# Nanobody swaps against an XRE family antidote protein

The target was the XRE family plasmid maintenance system antidote protein from Geovibrionaceae.

Target sequence: MFDRSKITRELSHPGEILKDIYIADTPGLTQQKLAYALGVSFRTINQICNKHRGVTPEVAVRLAKYFNTSPELWLNLQMSYDLQKAERTVDVSNIKPMAV

Starting nanobody, numbered sequentially: DVQLVESGGGLVQPGGSLRLSCAYSGSTSGVYEVDWYRQAPGKERELVAGIKLYKRSDADSTNYADSVKGRFTISRDSAKNTVYLQMNSLKPEDTAVYYCNADRLTTTRPETYWGQGTQVTVSS

In silico complex, binder last:
């Protein structure tokens, strides 16, 4: 699991990894061709790549099959990104820990 | 796992230059970003510069903290698993321990690793 204790940079959204690593490093692949290959809309792939949409479990399974990864890779990227955002924005100061 | 070793730190006069190196080794396939952080005494560790590593080095993406733009340049040697930070026009406020940090894609998750740090001191 990511050690977030000293990382101040925004963690990579799975769409950034998809766009800049997987699509960019695959000759001839475009977002449109990827969407066709996955059986999803172009808008879905485009919004993920632009960080406007998260990767769902269904899309993670499709990406994993196409790129020969595990689905967990995509979901763990999404979870790490979302958790970092939540920890920085959610106010928990009024929540008391359960007594132990 | 990935091991990171920083080098190139030292004492330099204001206006001087240093070049830091971060060599990464071990399970290095899947390393996709290397960043430099720095930590001055009594301050929090802060991002200085980062480089996202594409398979082709000529396609790499870099970023810089505003305080170092135009003075520092991050780069890599793809053949040597090494990332560099060229630091020019150094100021006393650049004095800090500089750490490199790497992110790696494994088959199931991203992982992050830290080096031990190298001291940079800018003093007349």
């Amino acid at each position: 699991m990511f050690d977030r204790s000293k990382i101040t940079r925004e963690l990579s959204h799975p769409g950034e990894i998809l766009k800049d690593i997987y699509i960019a490093d695959t000759p001839g692949l475009t977002q449109q061709k990827l969407a066709y290959a996955l059986g999803v809309s172009f808008r879905t792939i485009n919004q993920i790549c632009n960080k406007h949409r998260g990767v769902t479990p269904e899309v993670a399974v499709r990406l994993a099959k196409y790129f020969n990864t595990s689905p967990e890779l995509w979901l763990n990227l999404q979870m790490s990104y979302d958790l970092q955002k939540a920890e920085r924005t959610v106010d928990v100061s009024n929540i008391k820990p359960m007594a132990v | 796992d990935v091991q990171l070793v920083e080098s190139g730190g030292g004492l330099v006069q204001p206006g001087g230059s240093l070049r830091l190196s971060c060599a990464y080794s071990g399970s290095t396939s899947g390393v996709y970003e290397v960043d430099w952080y720095r930590q001055a005494p009594g301050k929090e560790r802060e991002l200085v510069a980062g480089i996202k590593l594409y398979k082709r080095s000529d396609a790499d993406s870099t970023n810089y903290a505003d305080s170092v733009k135009g003075r520092f340049t991050i780069s890599r040697d793809s053949a040597k698993n090494t990332v560099y930070l060229q630091m020019n026009s150094l100021k006393p406020e650049d004095t800090a321990v500089y750490y490199c940090n790497a992110d790696r894609l494994t088959t199931t998750r991203p992982e992050t690793y830290w080096g031990q740090g190298t001291q940079v001191t800018v003093s007349s």

All structures were modelled, and every statement about binding is a prediction from those models, not a measurement.

## Trial 1: Alanine in place of Tyr54

The binder's Tyr54, in CDR2, lay against target Asp20. With alanine there, the design ranked lower than the starting nanobody, which remained the reference. Ala54 made no lasting contact, and binder Lys52 lost its salt bridge to target Glu16. A methyl group was probably too short to reach this helix.

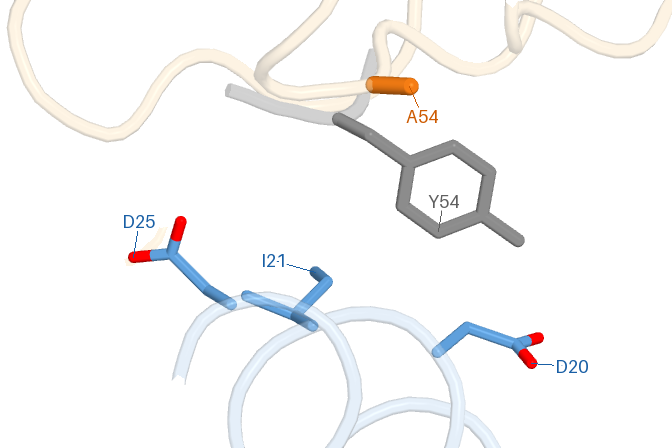
Alanine (orange) in place of Tyr54 (gray), with target Asp20, Ile21 and Asp25 in blue. Throughout, dashed lines are the polar contacts of just the one model drawn; the description keeps to bonds found in a majority of the models.

## Trial 2: Lysine in place of Tyr54

This swap exchanged the ring beside target Asp20 for a long, positive side chain. Predicted binding was about unchanged. Lys54 still rested on Asp20, although binder Thr112 left target Asp3. Reach apparently mattered more here than aromatic character.

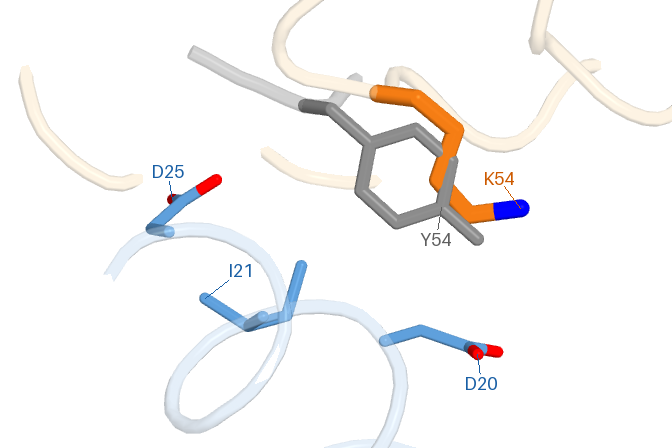
Lysine in place of Tyr54, near target Asp20, Ile21 and Asp25.

## Trial 3: Alanine in place of Tyr54, tyrosine in place of Arg109

Tyr54 had touched target Asp20, and Arg109 in CDR3 had touched target Met1 and Asn76. The double swap ranked far lower, and the complex could not be modelled reliably. Since Ala54 alone had cost less, Tyr109 probably added to the damage.

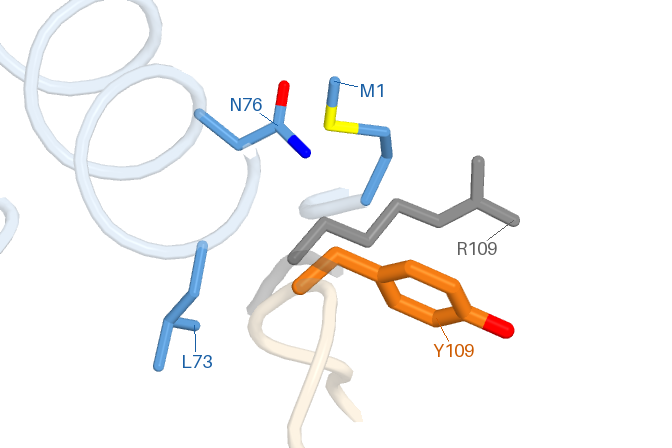
Tyrosine in place of Arg109, with target Met1, Leu73 and Asn76.

## Trial 4: Glutamate in place of Leu105

Leu105, in the binder's CDR3, sat against target Ile17 and Leu77. The glutamate variant was expected to be a much weaker binder. No dependable pose emerged, but burying a negative charge among nonpolar side chains was a plausible cause.

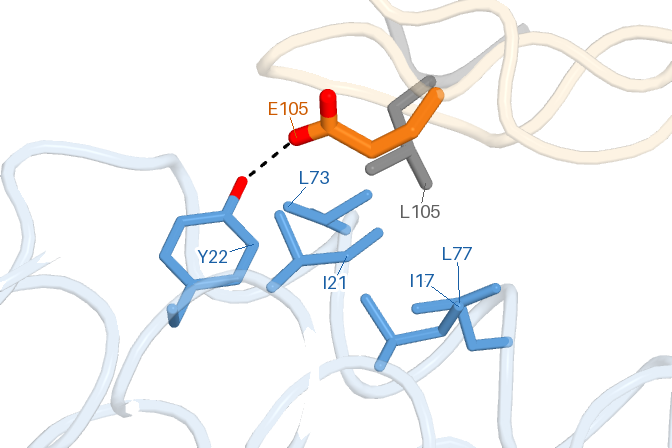
Glutamate in place of Leu105, with target Ile17, Ile21, Tyr22, Leu73 and Leu77.

## Trial 5: Histidine in place of Tyr32

The binder's Tyr32, in CDR1, covered target Ile17 and Ile21. Histidine ranked about level with the reference. The smaller ring kept only Ile21, while binder Trp114 picked up target Ile7, suggesting that the tyrosine's contact with Ile17 was dispensable.

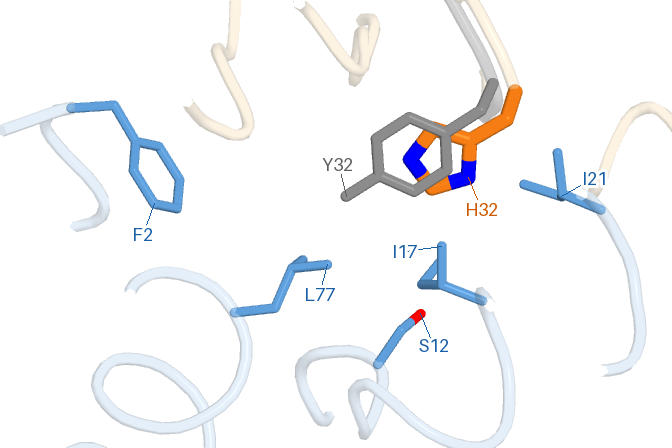
Histidine in place of Tyr32, near target Ile17 and Ile21.

## Trial 6: Alanine in place of Tyr32, arginine in place of Lys55

Tyr32 had leaned on target Ile17 and Ile21, while Lys55 in CDR2 only grazed target Asp25. The variant was predicted to bind about as well as the reference.

Ala32 scarcely reached Ile21, but Arg55 formed salt bridges with target Glu16 and Asp20, and binder Tyr54 met Ile17. CDR3 gave up contacts with target Asp3, Asn76 and Leu77. The new charge pairs may have offset the losses, though neither swap was tested alone.

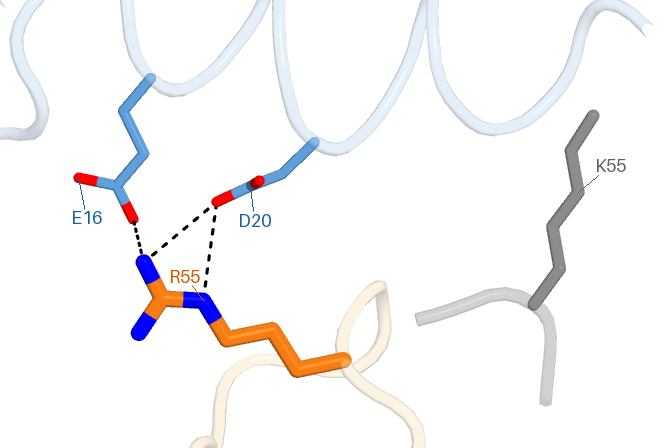
Arginine in place of Lys55, with target Glu16 and Asp20 and the old binder overlaid on the new pose.

## Trial 7: Valine in place of Tyr32, proline in place of Asp103

Tyr32 had contacted target Ile17 and Ile21, and Asp103 in CDR3 had touched target Phe2 and formed a salt bridge with target Arg9. Together the swaps ranked lower.

Val32 only brushed Ile21, and Pro103 lay against Arg9 with no charge to offer. Binder Leu105 also left target Ile17 and Leu77. The missing salt bridge or a loop reshaped by proline could have been responsible, but so could the valine.

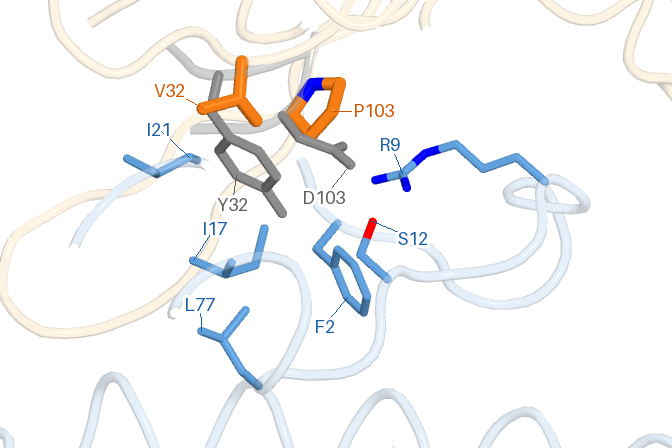
Valine in place of Tyr32 and proline in place of Asp103, with target Phe2, Arg9, Ile17 and Ile21.

## Trial 8: Lysine in place of Tyr54, histidine in place of Thr108

Tyr54 had rested on target Asp20, and the backbone of Thr108 in CDR3 had hydrogen-bonded to target Leu73 and Asn76. The ranking hardly moved. Lys54 formed a salt bridge with Asp20, and His108 kept the backbone bonds while reaching target Ser70. Binder Leu105 also met target Ile21, yet the added contacts brought no clear predicted benefit.

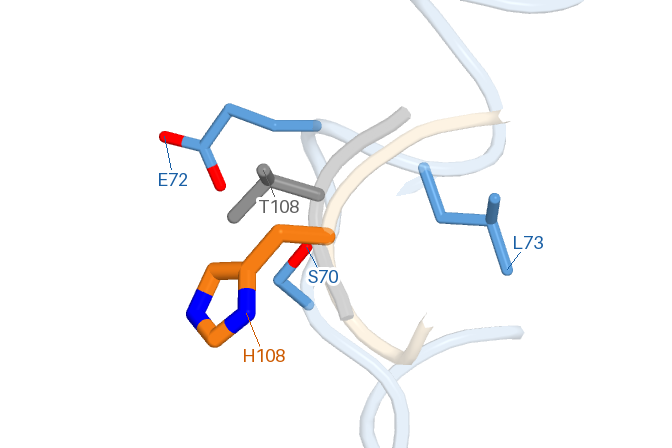
Histidine in place of Thr108, beside target Ser70, Glu72 and Leu73.

## Trial 9: Tryptophan in place of Leu105

This swap enlarged the side chain that touched target Ile17 and Leu77. The design was predicted to bind far worse and gave no trustworthy pose. Tryptophan is hydrophobic, but its broad, rigid rings probably did not fit a space that suited leucine.

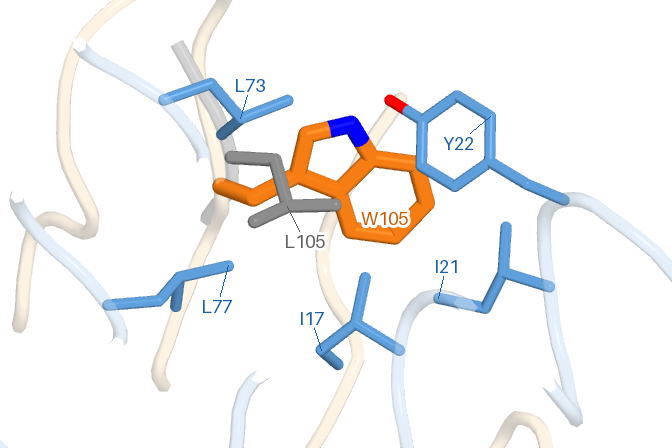
Tryptophan in place of Leu105, with target Ile17, Ile21, Tyr22, Leu73 and Leu77.

## Trial 10: Glutamine in place of Glu33, histidine in place of Thr108

Glu33 in CDR1 had formed a salt bridge with target Arg9, and the Thr108 backbone had bonded to target Leu73 and Asn76. This pair ranked higher and became the reference, carrying both swaps forward.

Gln33 stayed against Arg9 without the salt bridge. His108 retained the backbone bonds and added target Ser70, and binder Leu105 reached target Ile21. With binder Asp35 and Asp103 already paired to Arg9, glutamine may have eased a crowding of negative charge. His108 had brought no evident gain in trial 8, but Gln33 was never tested alone.

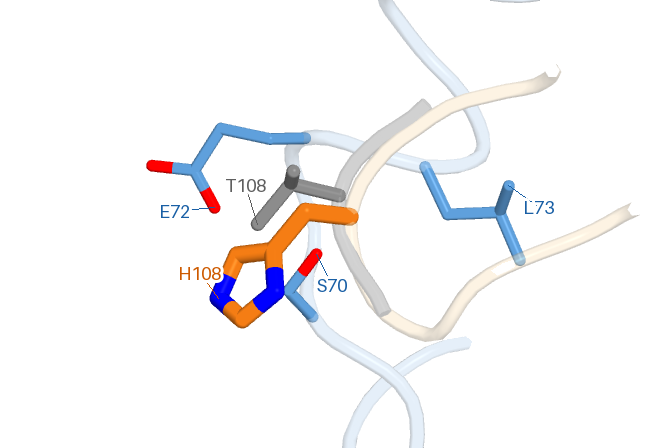
Histidine in place of Thr108, with target Ser70, Glu72 and Leu73.

## Trial 11: Leucine in place of Thr107

Thr107 in CDR3 hydrogen-bonded to target Ser70 through its backbone. Leucine left predicted binding essentially the same and was not kept. The bonds persisted, and binder His108 also bonded to Ser70. This position seemed to depend mostly on its main chain.

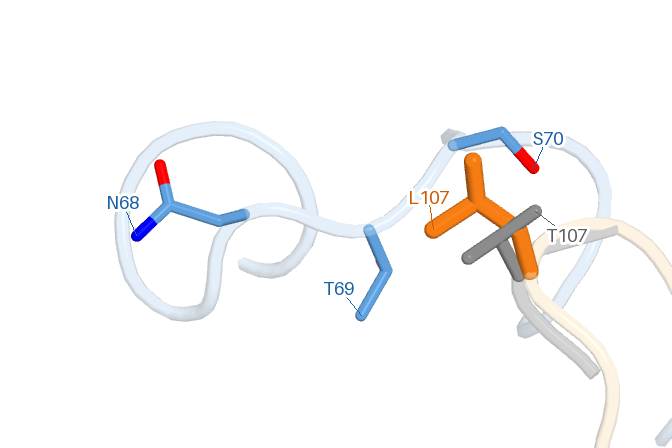
Leucine in place of Thr107, near target Asn68, Thr69 and Ser70.

## Trial 12: Phenylalanine in place of Leu105, methionine in place of Thr112

Leu105 had nestled against target Ile17, Ile21 and Leu77, and Thr112 in CDR3 against target Phe2. The variant ranked far lower.

Phe105 traded Leu77 for target Tyr22, while Met112 added target Ile7 and a backbone bond to target Met1. Binder Thr107 lost a bond to target Ser70. These contacts did not explain so large a drop. A poorly fitting ring at 105 would agree with trial 9, although methionine may have contributed.

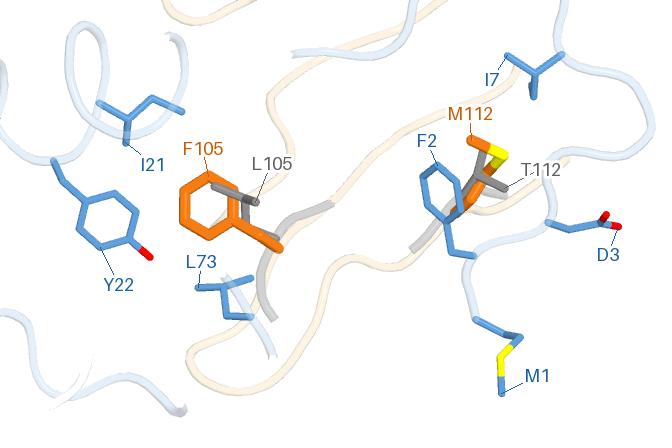
Phenylalanine in place of Leu105 and methionine in place of Thr112, with target Met1, Phe2, Ile7, Ile21 and Tyr22.

## Trial 13: Valine in place of Tyr54

In this reference, Tyr54 lay across target Glu16, Asp20 and Ile21 and hydrogen-bonded to Glu16. Valine was expected to make a weaker binder. It only skimmed Asp20 and Ile21, and binder Tyr32 lost Ile21. Binder Lys52 gained a salt bridge to Asp20, apparently too little to make up for valine's short reach.

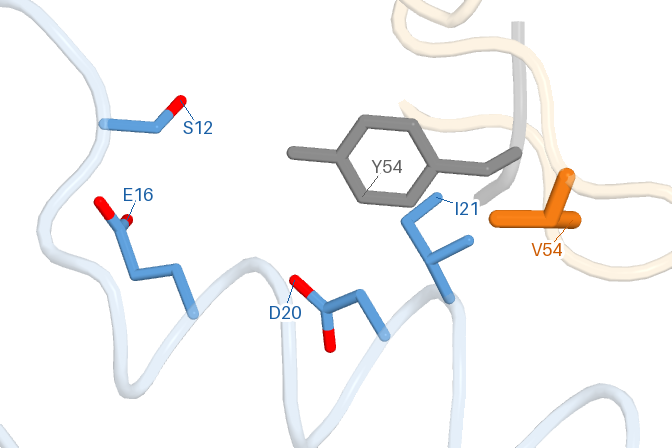
Valine in place of Tyr54, with target Glu16, Asp20 and Ile21.

## Trial 14: Aspartate in place of Tyr32, valine in place of Arg56

Tyr32 had touched target Ile17 and Ile21, and Arg56 in CDR2 had touched target Ala24. The design ranked alongside the reference, which was retained. Asp32 made only glancing contact, Val56 made none that lasted, and binder Leu105 slipped off both isoleucines. The contacts did not show why these losses were tolerated.

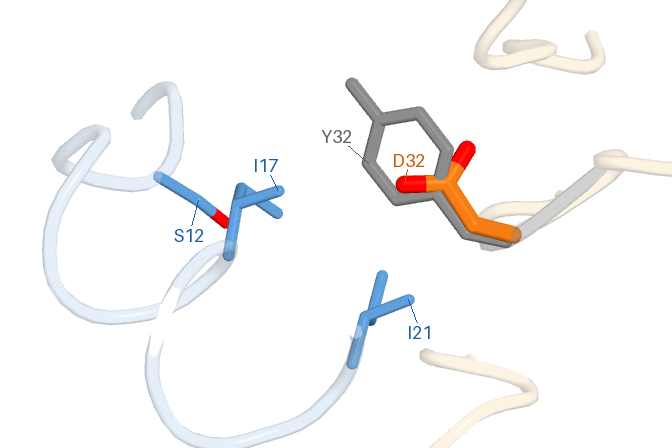
Aspartate in place of Tyr32, near target Ser12, Ile17 and Ile21.

## Trial 15: Histidine in place of Lys52, methionine in place of Thr106

Lys52 in CDR2 had held a salt bridge with target Glu16, whereas Thr106 in CDR3 hardly reached target Leu73. Predicted binding became far worse.

His52 lay against target Asp20 without the salt bridge, and Met106 remained marginal. Binder Glu111 gained target Met1, but binder Thr107 lost its bond to the backbone of target Ser70. Losing the lysine's charge was a plausible cause, though the swaps were not separated.

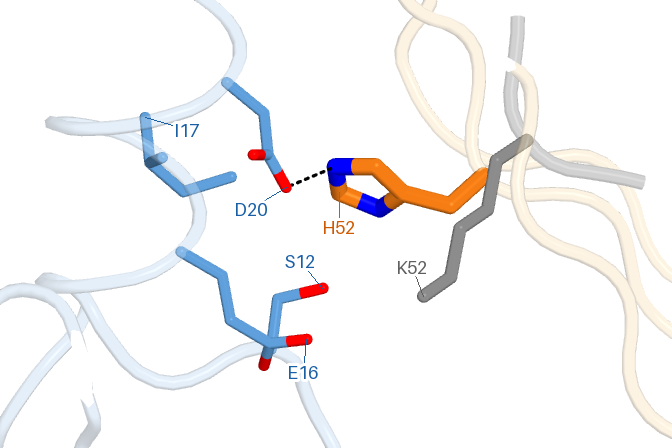
Histidine in place of Lys52, with target Glu16, Ile17 and Asp20.

## Trial 16: Leucine in place of Tyr32, arginine in place of His108

Tyr32 had covered target Ile17 and Ile21, while His108 had touched target Ser70 and bonded through its backbone to target Leu73 and Asn76. The combination ranked lower.

Leu32 kept only Ile21, and Arg108 exchanged the Asn76 bond for one to Ser70. Binder Leu105 shifted from the isoleucines to target Tyr22 and Leu73. CDR3 may have been seated less well, through either swap.

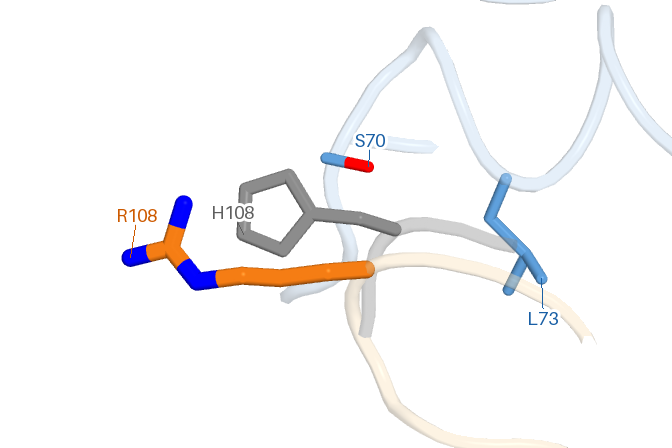
Arginine in place of His108, beside target Ser70 and Leu73.

## Trial 17: Aspartate in place of Arg109

Arg109 rested only on target Asn76 in the reference. With the charge reversed, the design was predicted to bind better and became the new reference.

Asp109 hydrogen-bonded to Asn76 and to the backbone of target Met1, and also lay against Met1. A short hydrogen-bond acceptor seemed to suit this spot, and its negative charge may have complemented the target's amino terminus.

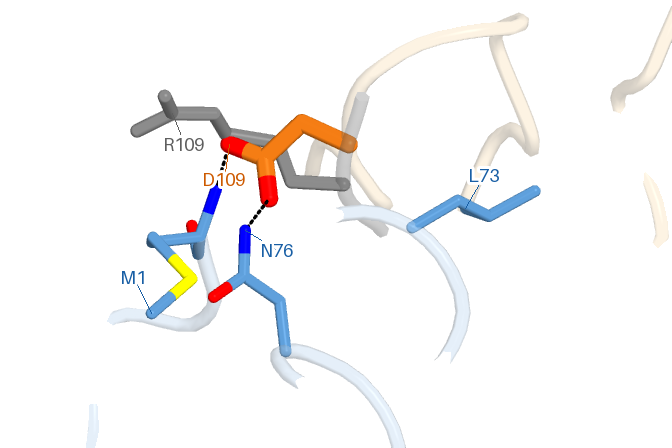
Aspartate in place of Arg109, with target Met1, Leu73 and Asn76.

## Trial 18: Alanine in place of Tyr54

Tyr54 still spanned target Glu16, Asp20 and Ile21, with a hydrogen bond to Glu16. Alanine ranked far lower than the updated reference. It held no stable contact, and binder Pro110 and Trp114 lost target Asn76 and Ile7, respectively. The penalty exceeded that of trial 1, perhaps because the tyrosine now covered more of the helix.

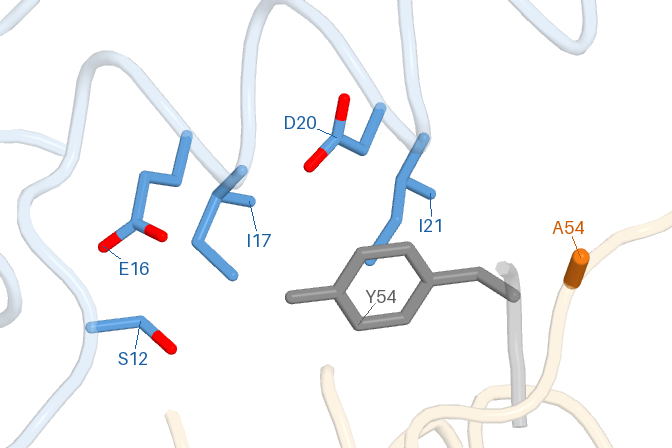
Alanine in place of Tyr54, with target Glu16, Ile17, Asp20 and Ile21.

## Trial 19: Serine in place of Leu105, asparagine in place of Asp109

Leu105 had contacted target Ile17, Ile21 and Leu77, and Asp109 had bonded to target Met1 and Asn76. The result was expected to be a much weaker binder.

Ser105 merely brushed target Tyr22 and Leu73, Asn109 kept only Asn76, and binder Pro110 lost its backbone bond to Met1. An uncovered hydrophobic patch and a released amino terminus probably both counted, in unknown proportions.

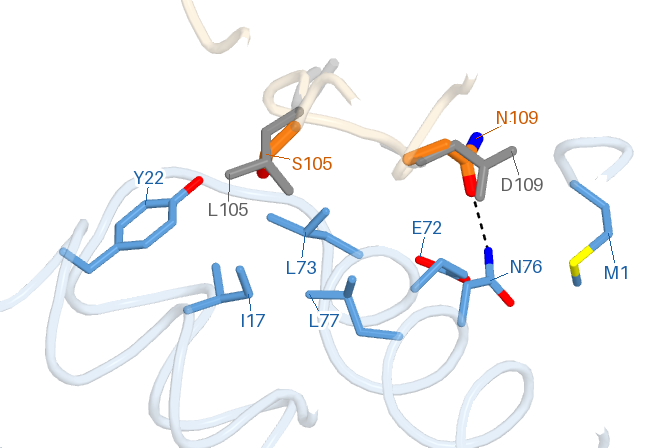
Serine in place of Leu105 and asparagine in place of Asp109, with target Met1, Ile17, Tyr22, Asn76 and Leu77.

## Final design: Gln33, His108 and Asp109

The best design came from trial 17, with glutamine in place of Glu33, histidine in place of Thr108 and aspartate in place of Arg109. It ranked far higher than the start, and its interface was modelled with confidence.

Final sequence: DVQLVESGGGLVQPGGSLRLSCAYSGSTSGVYQVDWYRQAPGKERELVAGIKLYKRSDADSTNYADSVKGRFTISRDSAKNTVYLQMNSLKPEDTAVYYCNADRLTTHDPETYWGQGTQVTVSS

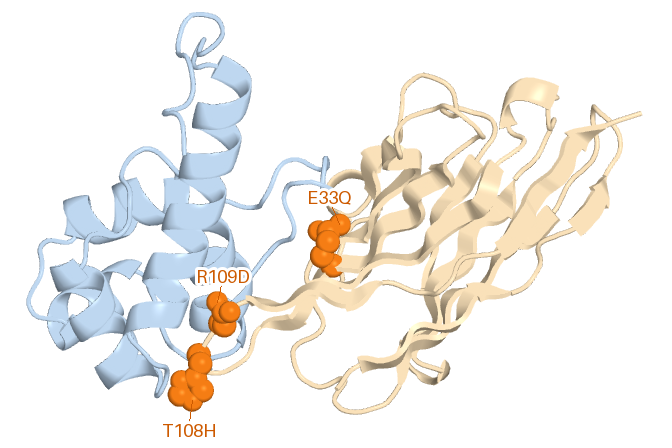
The final complex, with the target pale blue, the binder pale orange and the changed side chains as orange spheres.

## What the predictions favored

The predictions favored leucine at binder position 105, against target Ile17, Ile21 and Leu77. Every design with a charged, aromatic or small polar residue there ranked far lower. Position 54 needed reach toward target Glu16, Asp20 and Ile21. Tyrosine supplied it and lysine matched tyrosine in the starting design, while alanine and valine fell short.

Around target Arg9, the preferred binder combined Asp35 and Asp103 with neutral Gln33, whose gain came together with His108. At binder position 109, aspartate was favored for linking target Met1 and Asn76. Binder positions 107 and 108 bonded mainly through backbone to target Ser70 and Leu73, and position 32 accepted histidine with little predicted change.

The clearest things to avoid were replacing the binder's Leu105 and shortening its Tyr54. Paired swaps also argued, less firmly, against removing the salt bridges of binder Lys52 and Asp103, and against arginine at 108 or tyrosine at 109.